Side-chain changes in a nanobody against a stress-response A/B barrel protein

The target is a stress-response A/B barrel domain-containing protein from Actinomycetospora.

Target sequence: MAVTHVVTFSWVEGTSAATVEGILANLQEWIDRKEGLEGLTAWQAGPDLGVNEGNASFAVSASFTDRDAYLRYRDHPEHKKIIAEQIAPLIAARSAVQFEH

Starting nanobody, numbered sequentially along its chain: QVQLVESGGGPVEAGGSLRLSCAASGRTFDKLDFAWFRQAPGKEREFLSVLLWSGKSMSIADSVKGRFTMSRDPAKITVYLQMNGLKPEDTAVYYCAARRALDDLDEYVGRREFDWGQGTQVTVSS

A model of the two together, with the target as the first chain:
């Protein structure tokens, strides 16, 4: 069963666009190396468009061949490092879901 | 809940420096991230900087990059905001804030709220 992971973040107010761009670049570089990411089939991320009030600030959407591929992504050392050092300090809110399809 | 007390504010001349302190108490055995915010009269609260449990710090506000630095006293549960090159527009109430550090991606919490100090006034004269 294929799995899709969706997460949204709202940044602490005052987080600069340049900071968010740097985070996105680091995530993209990690993803592009494809080391330890067997079964990752799609990945996209970016800031909210700003066209609707009340939205989160940023989202990641990723798809996987199965649950084990998602767990490898979740537990990947570089992913954990980026989250702990760059994302988690700036998050005011986080919401996420994983679903089979 | 963590209790936070700021100190070290006061008047300072433009171009001067101040070091603000924030003393944490209560549930200090938790892994904490610390942050500094400020609020000028009639303006929204501004996120300035964060110090992670890991020891890494980040300046958040572009207006203070290169001028404000966070640090921790390794012997105490005190965090500092070193403010250099102060400008009249830095005049504000400065707030220390703390929240539990995330240990794992699986510890999803939804909203992450800070515990807040009462604030310390910084007034920069021209």

All structures and effects described here are computed predictions, and no binding has been measured.

1. The first candidate is D33N/R112M. The binder's Asp33, in CDR1, has no steady target contact, while its Arg112, in CDR3, hydrogen-bonds to the backbone of target Ala88 and pairs backbone to backbone with Ala92. With these changes, predicted binding gets much better, and the candidate becomes the working design. Met112 keeps the backbone pairing and packs against target Ile91, while Asn33 grazes Pro89. A flexible nonpolar chain plausibly suits Ile91 better than a charged one, though either change could contribute.

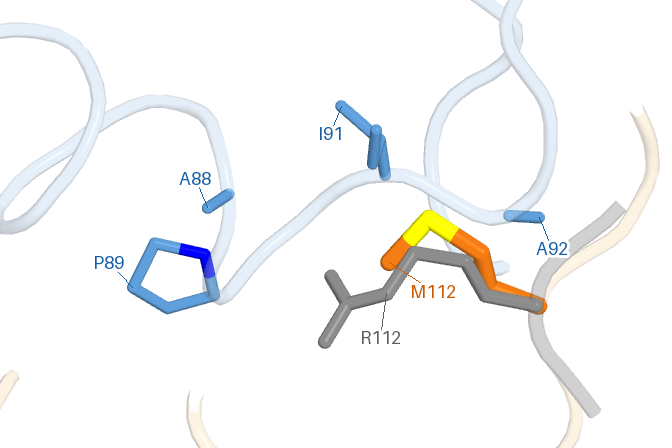
R112M beside target Ala88, Pro89, Ile91 and Ala92, with the old side chain gray, the new one orange and target residues blue. Here and below, any dashes link polar atoms that lie close in one sampled model; the description keeps to bonds found in a majority of the models.

2. In L52S/V109R/R111L, the CDR2 residue Leu52 starts out against target Glu85 and Pro89; in CDR3, Val109 brushes Arg94 and Ser95, and Arg111 brushes Ala92 and Ala93. Were the binder to take on these changes, the predicted result would be a large loss of binding. Ser52 retains only Pro89, and the other new residues find no steady partner. The pose shifts, costing contacts as distant as that of framework Phe37 with target Val12. Serine may be too small to replace leucine here.

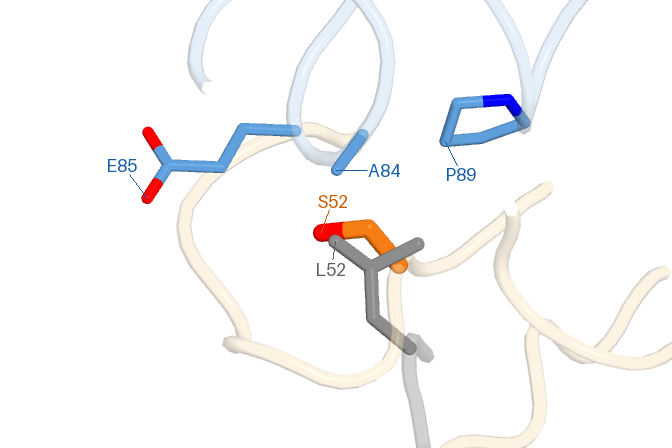
L52S with target Ala84, Glu85 and Pro89.

3. L52H/L105K/R111Q revisits Leu52 and Arg111 and adds CDR3's Leu105, which nestles among target Phe9, Ile83, Ile91 and Arg94, with a backbone hydrogen bond to the last. This variant is predicted to be a far worse binder than the working design. No reliable bound arrangement emerges. Placing a charged lysine in a largely hydrophobic pocket is a likely cost, though the other changes may share the blame.

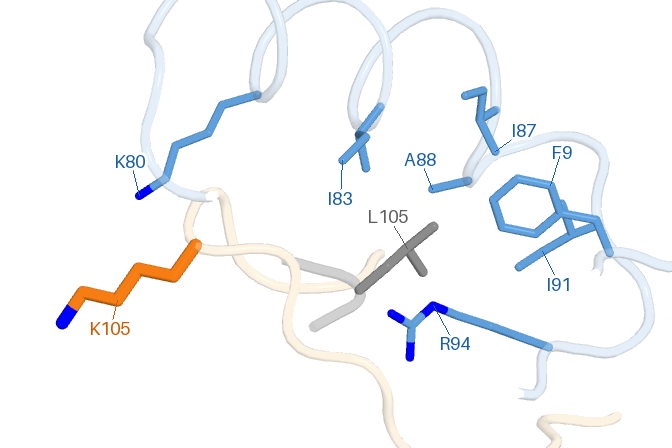
L105K laid onto the working design's pose, near target Phe9, Ile83, Ile91 and Arg94.

4. D103E/D106E lengthens two CDR3 acids: Asp103, which has no steady partner, and Asp106, which forms a salt bridge with target Arg74. The pair renders the binder about as potent as before in the prediction, and is not kept. Glu106 still lies against Arg74 but now bridges to target Arg94, while Glu103 remains unengaged. One ion pair apparently substitutes for another.

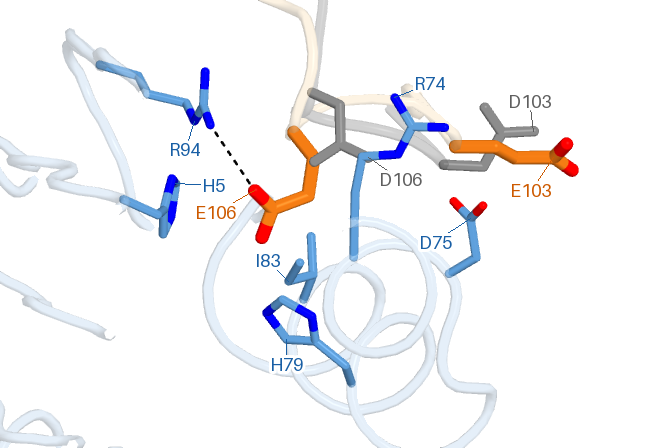
D106E and D103E, with target residues including Arg74, Ile83 and Arg94.

5. L105V/F114M shortens the pocket leucine and replaces the binder's Phe114, which rests on target Val12. The predicted call: worse. Val105 reaches only target Ile83, and Met114 merely skims Val12 and Pro89. The binder's Arg99 also loses its hydrogen bond to Pro89, and Asp106 its salt bridge. Both replacements remain hydrophobic, suggesting that reach and shape matter too.

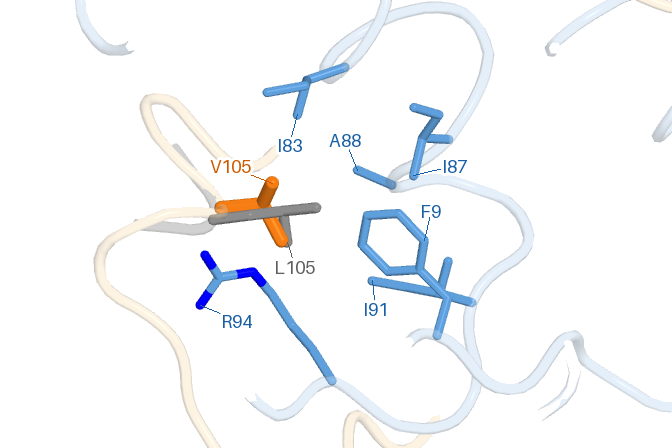
L105V among target Phe9, Ile83, Ile91 and Arg94.

6. L52I/R99G alters the leucine lying on target Glu85 and Pro89, along with CDR3's Arg99, which hydrogen-bonds to the backbone of target Ala88, Pro89 and Ile91. Here, predicted binding gets much worse. The complex has no dependable geometry. Glycine cannot replace an arginine side chain donating hydrogen bonds to a loop's carbonyls, and isoleucine's earlier branch may fit poorly.

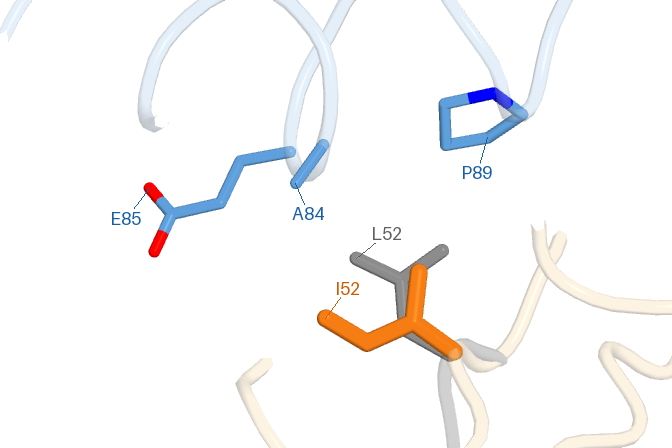
L52I placed on the working design's pose, beside target Ala84, Glu85 and Pro89.

7. R99Q/L105G/R111Q changes the loop-binding Arg99, the pocket-filling Leu105 and the lightly engaged Arg111. Were the binder to adopt all three, the expected result would be a large loss of binding. Its placement becomes uncertain. Glycine would leave the pocket empty, and glutamine has less reach and fewer hydrogen-bond donors than arginine.

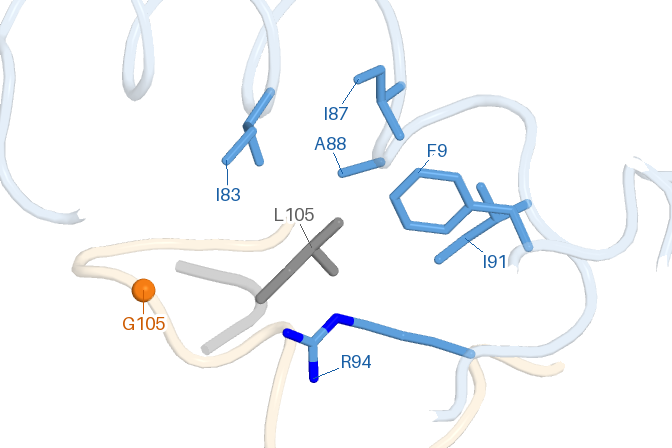
L105G superimposed on the working design's pose, with target Phe9, Ile83, Ile91 and Arg94.

8. R99N/L105R again replaces the binder's contacts with the target's Ala88–Ile91 loop and Phe9 pocket, this time leaving Arg111 alone. The variant is modelled as a far worse binder than the working design. No convincing pose is found. Asparagine is probably too short to span the loop, while Arg105 would bring positive charge into a nonpolar site beside target Arg94.

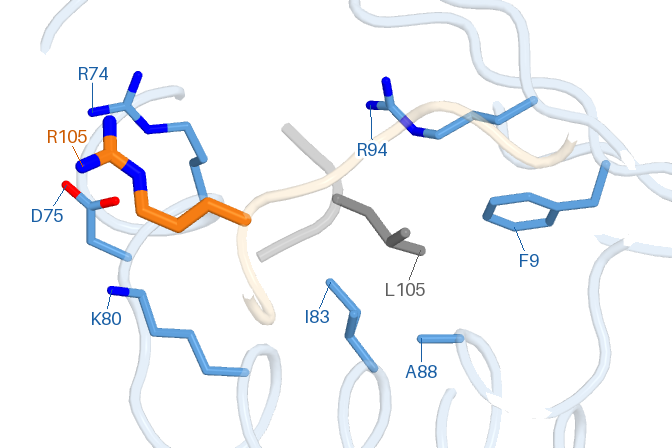
L105R laid onto the working design's pose, near target Phe9, Arg74, Ile83 and Arg94.

9. In N33G/L102H/G110Y, the binder's Asn33 initially grazes target Pro89, Leu102 grazes Ala84 and Ala88, and Gly110 pairs with the backbone of Arg94. The changes render the binder far less potent in the prediction. Without a trustworthy pose the cause is unclear, although a bulky ring at position 110 could disturb the backbone pairing.

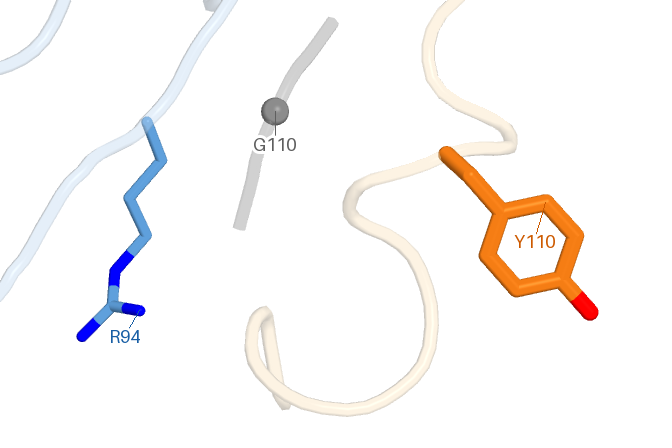
G110Y placed on the working design's pose, next to target Arg94.

10. R99M/R111M replaces the arginine bonded to the target's loop and the one brushing target Ala92 and Ala93. The predicted call: far worse. The binder has no well-defined seat. Methionine offers much of arginine's length but no side-chain hydrogen-bond donors, suggesting that position 99 needs the polar tip, although the effect of R111M cannot be separated.

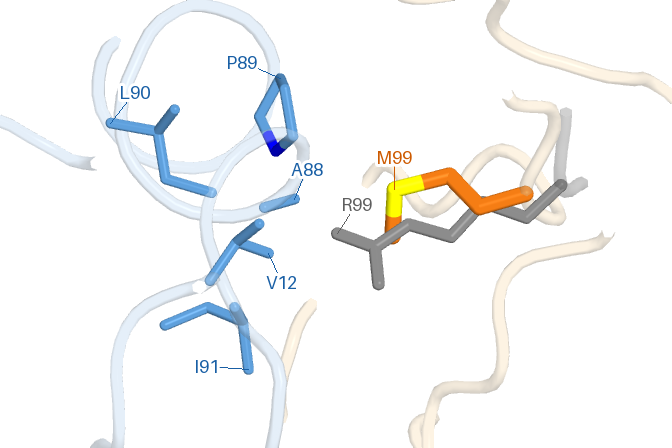
R99M with target Val12, Ala88, Pro89, Leu90 and Ile91.

11. N33F/V109E/M112R changes the binder's Asn33 and Val109, in light contact with target Pro89 and Arg94/Ser95 respectively, and reverts Met112, which packs on Ile91. With this set, predicted binding gets worse. Yet Phe33 covers target Ala88 and Pro89, Glu109 hydrogen-bonds to Ser95, and Arg112 recovers its bond to Ala88. Losing the Ile91 packing may outweigh these additions.

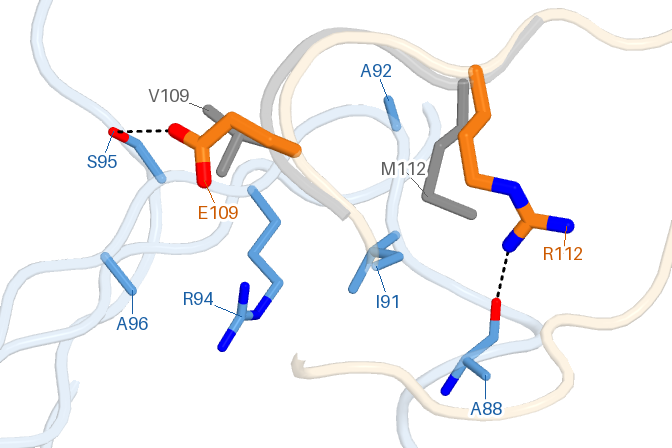
M112R and V109E, with target residues including Ala88, Ile91, Ala92 and Ser95.

12. Y108Q/G110Q replaces two CDR3 residues that make backbone hydrogen bonds with target Arg94. Were the binder to take on both, the computed result would be a loss of binding. Gln110 preserves its bond, so glycine is not essential for that pairing, but Gln108 has no steady contact. The lost bond at position 108 may explain the decline.

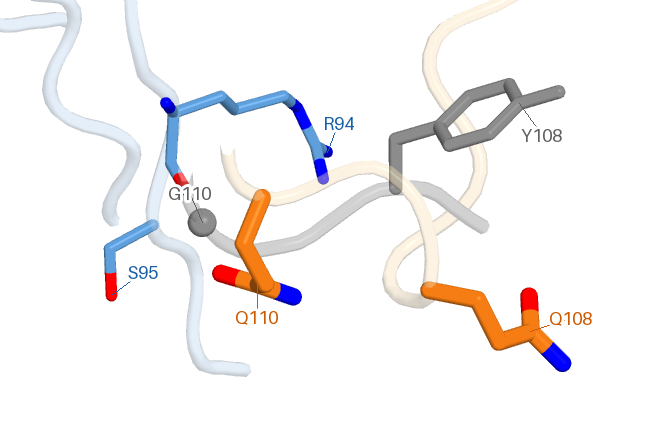
G110Q and Y108Q beside target Arg94 and Ser95.

13. M58L/D104S/Y108I changes CDR2's Met58, which rests on target Leu90, the unengaged Asp104, and Tyr108, with its backbone bond to target Arg94. This variant is predicted to be a better binder than the working design, and replaces it. Leu58 covers both target Pro89 and Leu90, Ser104 brushes Lys80 and Ile83, and Ile108 keeps the backbone bond. The binder's Asp103 now engages target Lys80, and its Ser59 reaches Ser16 and Thr19, although its Lys56 loses a salt bridge with Glu85. Fuller coverage of the nonpolar loop is one plausible contributor.

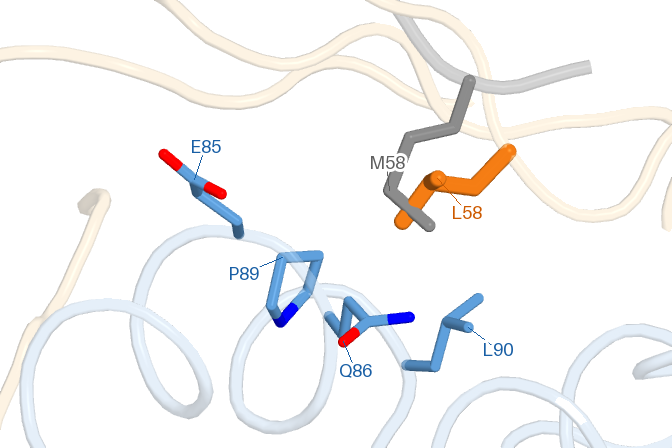
M58L with target Glu85, Gln86, Pro89 and Leu90.

14. L58R/D106S/I108L replaces the leucine on target Pro89 and Leu90, the aspartate paired with Arg74, and the isoleucine bonded to Arg94. The combination renders the binder far less potent by prediction. Arg58 turns to target Gln86, Ser106 only skims Arg94, and Leu108 packs against Ile91, Ala93 and Arg94 without the backbone bond. The new packing apparently cannot repay the loss of loop coverage and polar anchors.

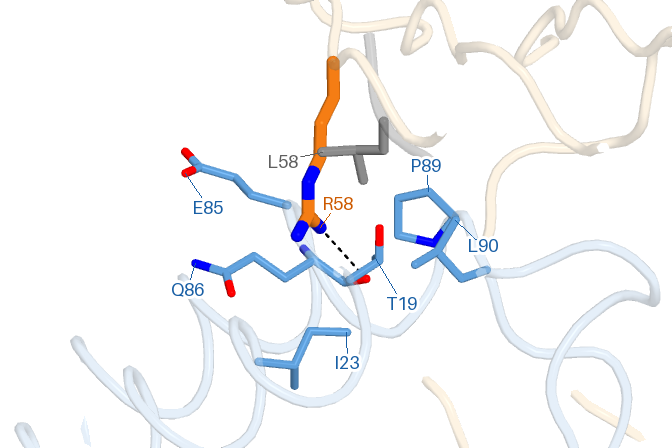
L58R among target Glu85, Gln86, Pro89 and Leu90.

15. I108L/M112R changes Ile108, bonded to target Arg94, and Met112, packed on target Ile91. The predicted call: worse. Leu108 again exchanges the hydrogen bond for packing, Arg112 returns to target Ala88, and the binder's Asp103 loses its salt bridge with Lys80. Both candidates restoring Arg112 decline, consistent with a preference for methionine, though neither isolates it.

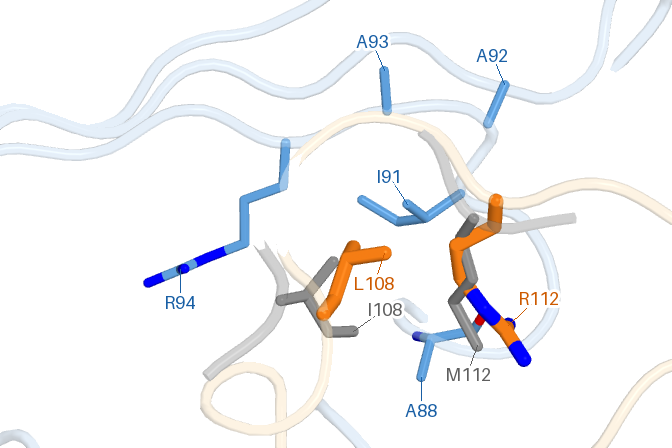
M112R and I108L with target Ala88, Ile91, Ala92, Ala93 and Arg94.

16. L58H/S104E replaces Leu58, on target Pro89 and Leu90, and Ser104, lightly touching target Lys80 and Ile83. For this pair, predicted binding gets much worse. His58 leaves the loop for target Glu85. Glu104 forms a salt bridge with Lys80, but the binder's Asp103 no longer packs there. The new acid may simply compete for an occupied partner while the nonpolar patch loses cover.

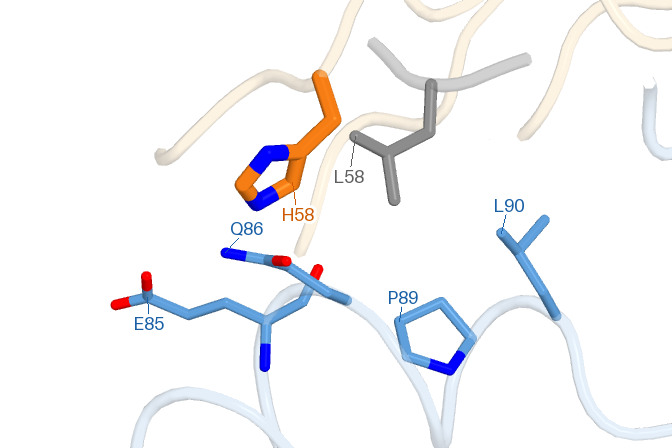
L58H beside target Glu85, Gln86, Pro89 and Leu90.

17. L58R/D103E changes the same loop-covering leucine and the aspartate now bridged to target Lys80. Were the binder to accept both, the expected result would be a loss of binding. Arg58 contacts target Gln86 and the Glu85 backbone, while Glu103 abandons Lys80 for Ala84. D103E was part of a neutral candidate earlier, but at that stage Asp103 had no salt bridge to lose.

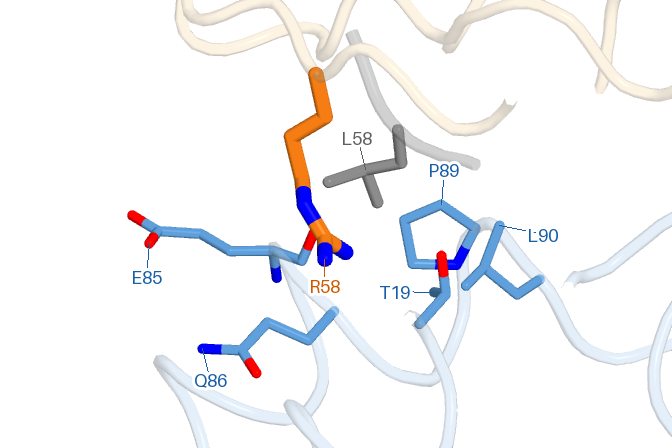
L58R with target Thr19, Glu85, Gln86, Pro89 and Leu90.

18. W53A/L102R changes CDR2's Trp53, which has no steady target contact, and CDR3's Leu102, which skims target Ile83, Ala84 and Ala88. The variant is predicted to be a better binder than the working design, and is carried forward. Ala53 remains unengaged, and Arg102 skims the same residues. The binder's Lys56 regains its salt bridge with target Glu85, while its Val50 and Ser59 lose contacts. The contacts give no clear explanation for the gain.

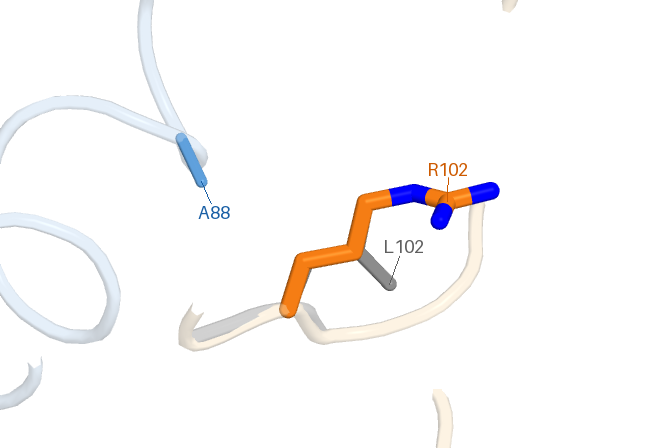
L102R near target Ala88.

The best design is candidate 18, carrying D33N/W53A/M58L/L102R/D104S/Y108I/R112M, and it is predicted to bind far better than the starting nanobody.

Final sequence: QVQLVESGGGPVEAGGSLRLSCAASGRTFDKLNFAWFRQAPGKEREFLSVLLASGKSLSIADSVKGRFTMSRDPAKITVYLQMNGLKPEDTAVYYCAARRARDSLDEIVGRMEFDWGQGTQVTVSS

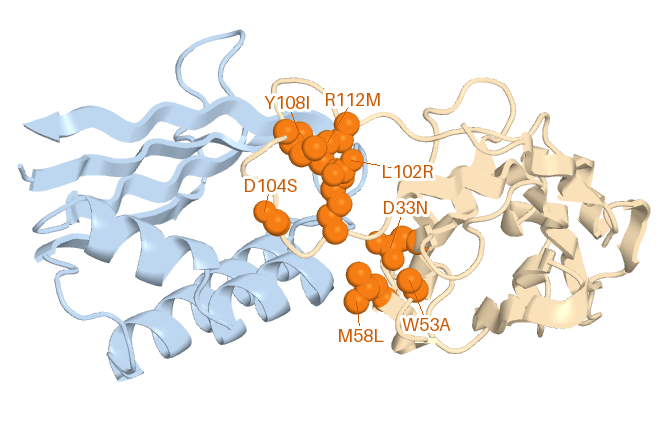
The whole final complex, with the target pale blue, the binder pale orange and side chains that differ from the start as orange spheres.

The predictions favor a binder that grips the target's Ala88–Ile91 loop and the strand that follows it. On the binder, that means arginine at 99 to bond to the loop's backbone, leucine at 105 to fill the pocket by target Phe9, Ile83 and Ile91, and methionine at 112 against Ile91. Leucines at 52 and 58 cover target Pro89, while framework Phe37 and Phe47 rest on Val12. Binder positions 108, 110 and 112 should preserve their backbone hydrogen bonds with target Arg94 and Ala92, with isoleucine at 108 and glycine at 110 the supported choices.

Around this core, the predictions favor complementary charges: binder Asp103 with target Lys80, an acid at 106 near Arg74 and Arg94, and Lys56 with Glu85, although that last pair can be lost in an improved design. They disfavor shrinking or charging position 105, replacing Arg99 or Leu52, putting polar side chains at 58, and trading established anchors for extra peripheral contacts. Because every candidate combines changes, these preferences rest on recurring patterns and contacts, and none is established by a single substitution.